Interviewer: What is the target, and where is the site?

Designer: It is a RelE/ParE family toxin from a type II toxin-antitoxin system of Methanosarcinales. The site spans strands, helices and loops, mixing hydrophobic and charged side chains. All structures and binding effects here are computed, not measured.

Interviewer: The target sequence is: MSFDVLVLPELFDRIPSELKQHIKSAIKELNDPFPGSGGNKKEIKGAGKVSYRLRVGNFRIFYNVDKDEKKVYVFDILTAEQAHKKYGRL

The starting binder, a nanobody numbered sequentially along its chain, is: QLQLVESGGGLVQPGGSLRLSCEASGFQSSNLNMGWYRQAPGKQRELVAFIYTNSNTVYADSVKGRFTISRDNAKNTVYLQMNSLRPEDTAIYYCATVEFQNAGPLSTFRYWGKGTPVTVSS

Each candidate is compared with the working design, the best so far. How does Pro105Gly, in the binder's CDR3 loop, bind?

Designer: Pro105 only grazes target Val5 and Val7. The candidate is predicted to bind more tightly and becomes the working design. Glycine grazes the same pair, so backbone freedom may matter more than contact here.

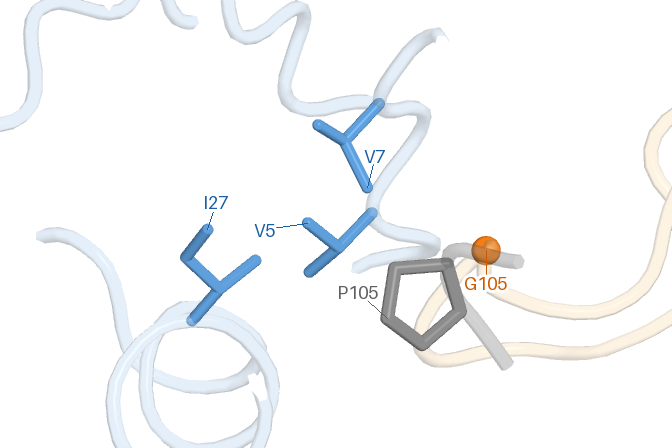
Pro105Gly beside target Val5 and Val7, with the old side chain gray, the new orange and target residues blue. The close-ups each come from a single predicted structure, whose polar contacts are dashed; some don't hold up in repeat predictions, and the text doesn't count them.

Interviewer: Briefly, Leu106Gly and binding?

Designer: Leu106, in CDR3, rests against target Val7, Phe12, Lys24 and Lys28. The swap impairs predicted binding. Glycine makes no lasting contact, probably leaving that patch uncovered.

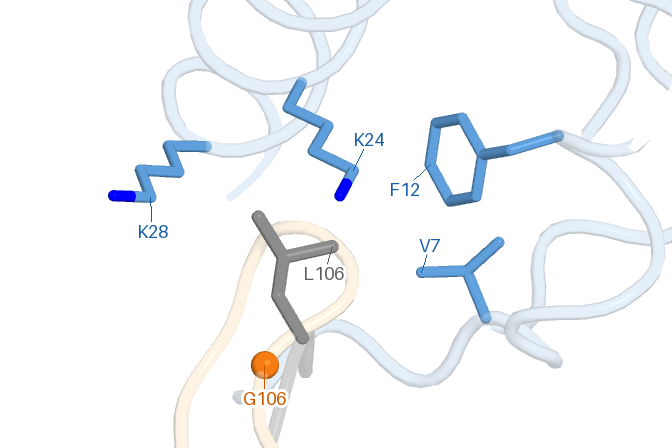
Leu106Gly with target Val7, Phe12, Lys24 and Lys28.

Interviewer: Is Asn56Arg with Val58Gly, in CDR2, harmful or helpful?

Designer: Asn56 hydrogen-bonds to target Asn64 and touches Phe75, while Val58 lies against target Leu8 and Phe75. Very harmful, by prediction. No reliable bound arrangement emerges. Lost hydrophobic contact is plausible, but neither swap can be singled out.

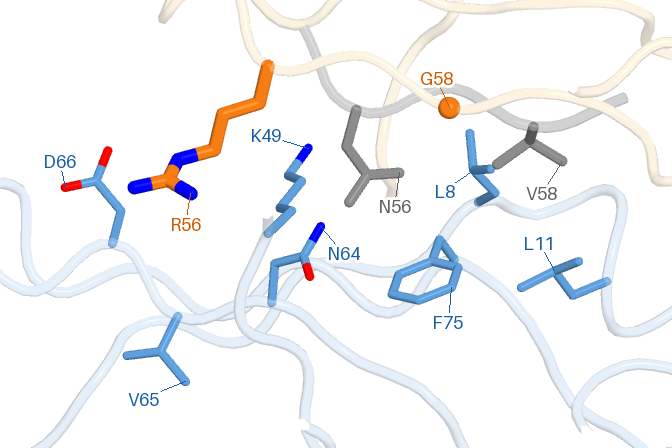
Asn56Arg and Val58Gly with target Leu8, Asn64 and Phe75.

Interviewer: Does Asn54Leu make a better binder?

Designer: Asn54, in CDR2, leans on target Tyr73. No, it is modelled as a poorer one. Leucine keeps that contact, touches target Asp66 and forms a backbone hydrogen bond to Lys49, so the contacts don't explain the drop.

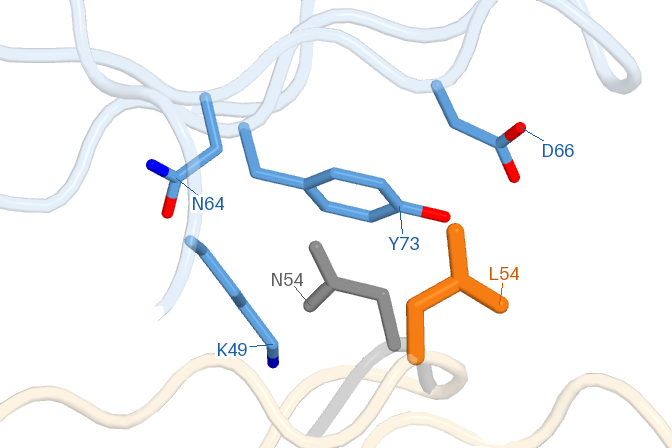
Asn54Leu with target Lys49, Asp66 and Tyr73.

Interviewer: Does Tyr52Thr reduce binding?

Designer: Tyr52, in CDR2, hydrogen-bonds to the target backbone at Leu8 and Val74 and presses against Tyr73 and Val74. Yes, predicted binding falls sharply. The binder's placement becomes uncertain; threonine is probably too short to bridge those residues.

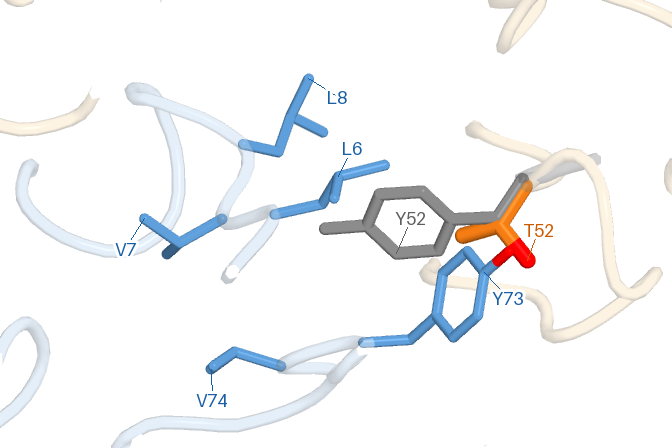
Tyr52Thr laid onto the earlier pose, with target Leu8, Tyr73 and Val74.

Interviewer: Would Arg110Tyr leave binding unaffected?

Designer: Arg110, in CDR3, forms a salt bridge with target Glu10. No, binding is expected to rise, and the swap is kept. Tyrosine both hydrogen-bonds to Glu10 and lies against it, which may outweigh the lost charge pairing.

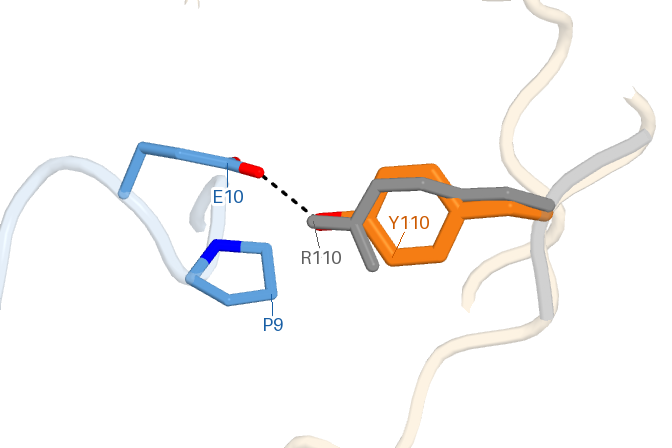
Arg110Tyr with target Pro9 and Glu10.

Interviewer: With Tyr110 in place, how does Leu106Gly compare?

Designer: Leu106 here touches target Val7, Lys24 and Lys28. The candidate is predicted to bind more weakly than the working design. Glycine again loses the contacts, suggesting that this surface, lysine stems included, suits a nonpolar side chain.

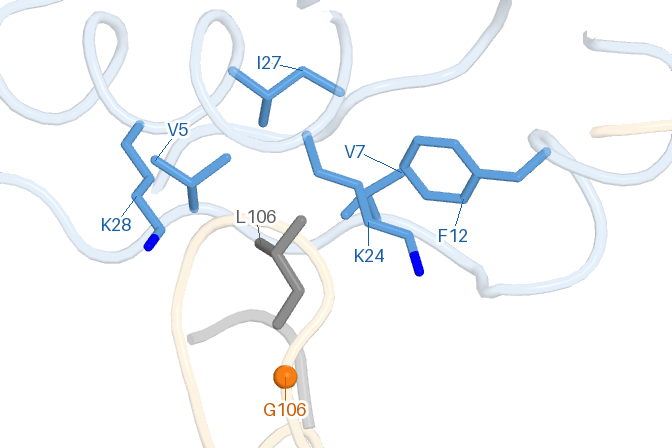
Leu106Gly with target Val7, Lys24 and Lys28.

Interviewer: What do Asn56Arg and Asn102Gly together do to binding?

Designer: Asn56 meets target Asn64 and Phe75, and Asn102, in CDR3, touches target Asp4. The pair impairs computed binding. Arg56 keeps the Asn64 bond but trades Phe75 for Tyr73, and Gly102 loses contact. The binder shifts and its Tyr52 loses both bonds to the target backbone, a likely cost that can't be pinned on either swap.

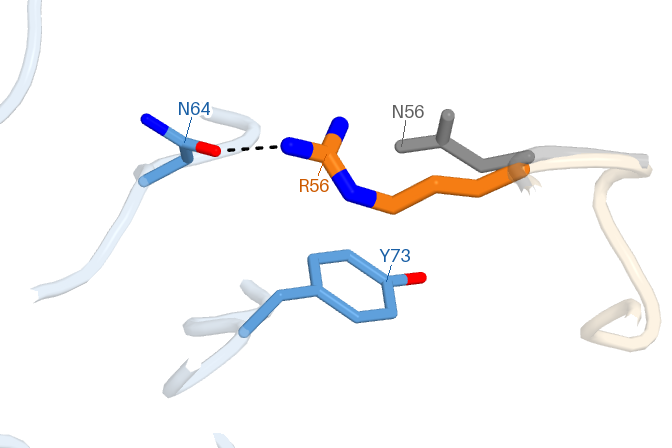
Asn56Arg with target Asn64 and Tyr73, the old binder laid onto the new pose.

Interviewer: Does Asn54His with Tyr110Asn help or harm?

Designer: Asn54 touches target Tyr73 and bonds through its backbone to Lys49, while Tyr110 holds target Glu10. It harms predicted binding greatly. The complex is too uncertain to read contacts from, and either swap could be responsible.

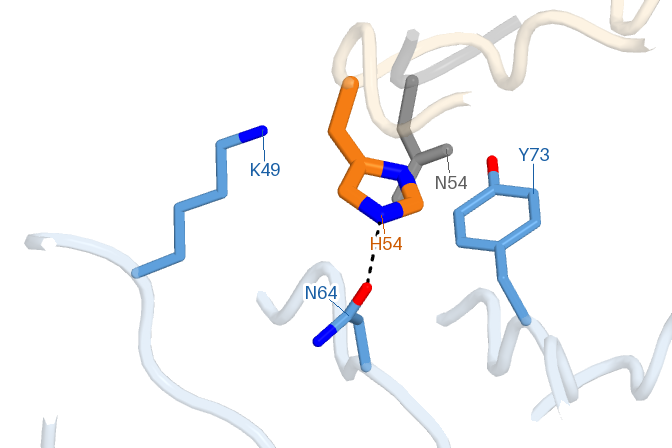
Asn54His with target Lys49, Asn64 and Tyr73.

Interviewer: Is the candidate with Val98Leu and Phe109Lys, both in CDR3, a better binder?

Designer: Val98 just brushes target Leu8, and Phe109 has no stable partner on the target. Yes, it is predicted to be better, and both swaps carry forward. Leu98 brushes target Leu8 and Pro9, Lys109 remains unengaged, and binder Phe100 loses its Leu8 contact. None of that explains the gain.

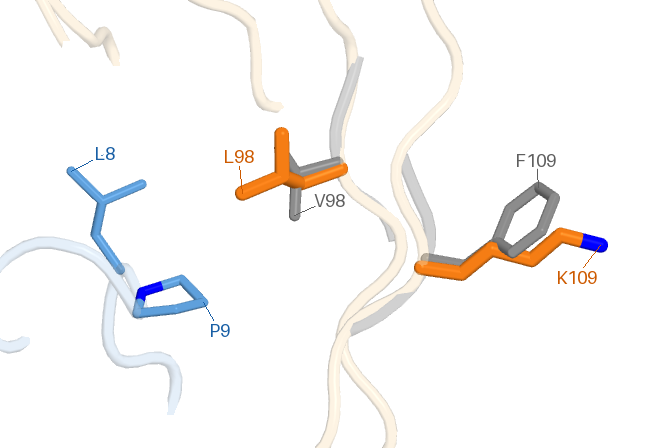
Val98Leu and Phe109Lys with target Leu8 and Pro9.

Interviewer: Does Tyr52Thr with Phe100Trp weaken binding?

Designer: Tyr52 bridges target Leu8, Tyr73 and Val74, and Phe100, in CDR3, covers target Leu6 and Val7. Yes, severely, in the prediction, and no dependable pose results. Tyr52Thr was already very costly alone, so this says little about tryptophan.

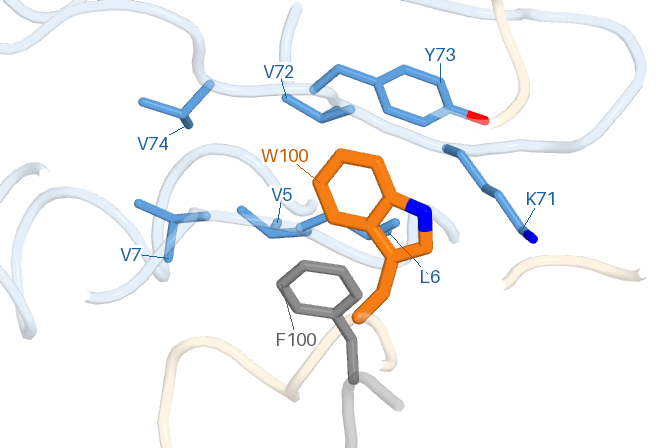
Phe100Trp laid onto the earlier pose, with target Leu6, Val7 and Tyr73.

Interviewer: Would binding stay the same with Val58Leu?

Designer: Val58 sits against target Leu8 and Phe75. No, computed binding drops steeply. Leucine keeps Leu8 but meets target Leu11 instead of Phe75. Both side chains are hydrophobic, so valine's compact shape probably matters.

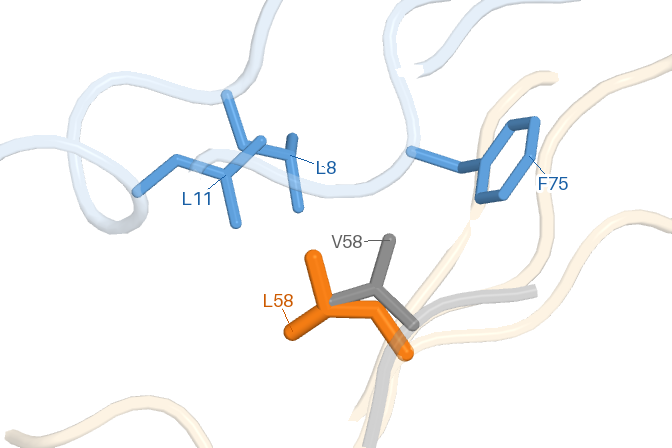
Val58Leu with target Leu8, Leu11 and Phe75.

Interviewer: How does Tyr110Asp bind beside the working design?

Designer: Tyr110 lies against target Pro9 and Glu10, hydrogen-bonding to the latter. The candidate is predicted to bind far more weakly. Its placement is unresolved, but aspartate removes the ring and would plausibly repel Glu10.

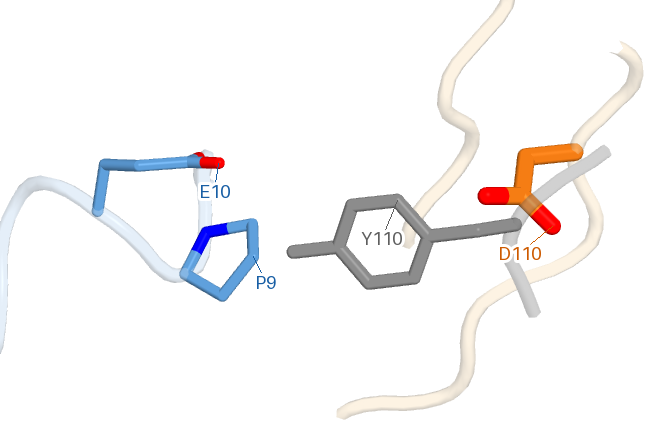
Tyr110Asp with target Pro9 and Glu10.

Interviewer: And the effect of Asn56Thr with Thr57Pro?

Designer: Asn56 bonds to target Asn64 and contacts Phe75, which its CDR2 neighbor Thr57 only skims. The pair improves predicted binding and joins the working design. The new residues keep those contacts, and binder Gly105 gains a backbone-to-backbone hydrogen bond with target Val5. Proline may steady CDR2, but the two contributions can't be separated.

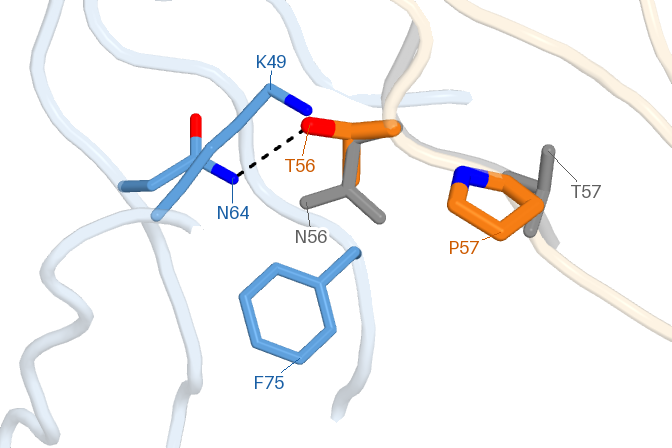
Asn56Thr and Thr57Pro with target Asn64 and Phe75.

Interviewer: Is Tyr52Asn with Gly105Pro helpful or harmful?

Designer: Tyr52 contacts target Leu6, Tyr73 and Val74 and bonds to the target backbone, while Gly105 pairs with target Val5. Very harmful, as modelled. There is no trustworthy pose, though asparagine lacks tyrosine's reach and proline restricts the backbone, so both may contribute.

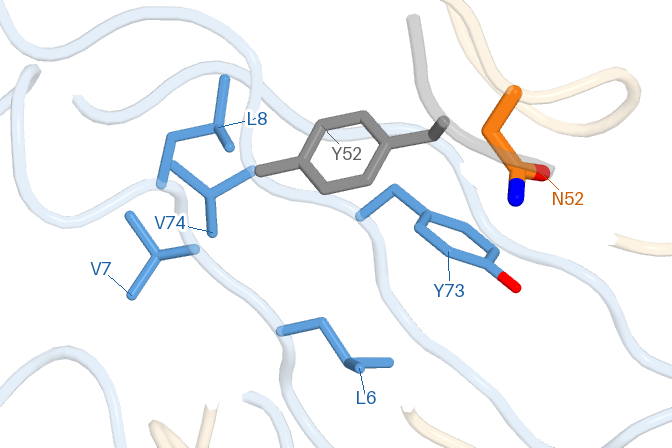
Tyr52Asn with target Leu6, Leu8, Tyr73 and Val74.

Interviewer: Does Tyr52Met give a better binder?

Designer: Tyr52 has those same contacts, including backbone bonds at target Leu8 and Val74. No, the prediction is a far poorer one. Methionine touches target Phe75 instead, the binder shifts, and its framework residues Tyr37 and Leu47 no longer rest against target Glu10. Tyrosine's ring and hydroxyl probably help orient the whole binder.

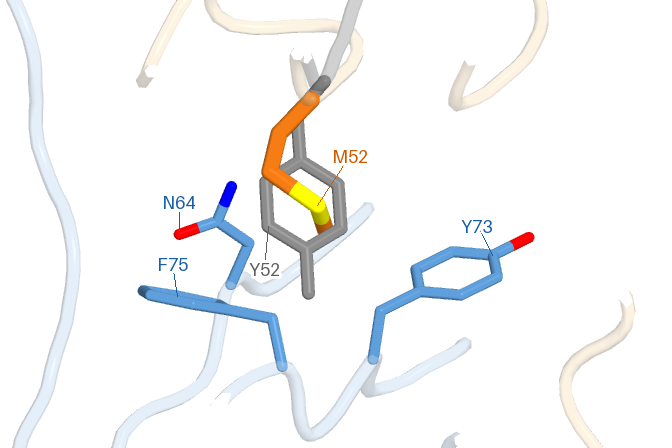
Tyr52Met with target Tyr73 and Phe75, the old binder laid onto the new pose.

Interviewer: Which design ranks highest overall?

Designer: The one carrying Asn56Thr, Thr57Pro, Val98Leu, Pro105Gly, Phe109Lys and Arg110Tyr. It is predicted to bind far better than the start, with a confidently modelled interface. Its sequence is: QLQLVESGGGLVQPGGSLRLSCEASGFQSSNLNMGWYRQAPGKQRELVAFIYTNSTPVYADSVKGRFTISRDNAKNTVYLQMNSLRPEDTAIYYCATLEFQNAGGLSTKYYWGKGTPVTVSS

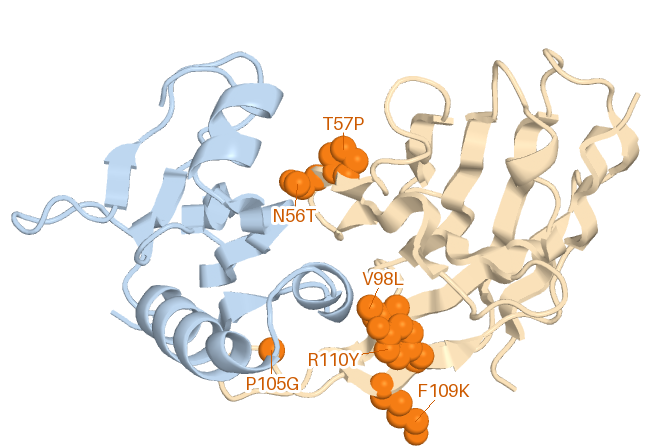
The whole final complex, target pale blue and binder pale orange, with side chains that differ from the start as orange spheres.

Interviewer: What does this target want from a binder?

Designer: In CDR2, the predictions favor tyrosine at 52, reaching the target backbone, and valine at 58, fitting against target Leu8 and Phe75. They prefer asparagine to leucine at 54, and favor Thr56 and Pro57 as a pair.

In CDR3, they favor glycine at 105, leucine at 106 to cover the patch around target Val7, and tyrosine at 110 beside target Pro9 and Glu10. Leu98 and Lys109 are favored together, for unclear reasons.

They argue against threonine or methionine at 52, enlarging 58 to leucine, stripping the side chain from 106, or placing a negative charge at 110. Hydrophobicity alone appears insufficient: shape and hydrogen-bonding reach have to match too.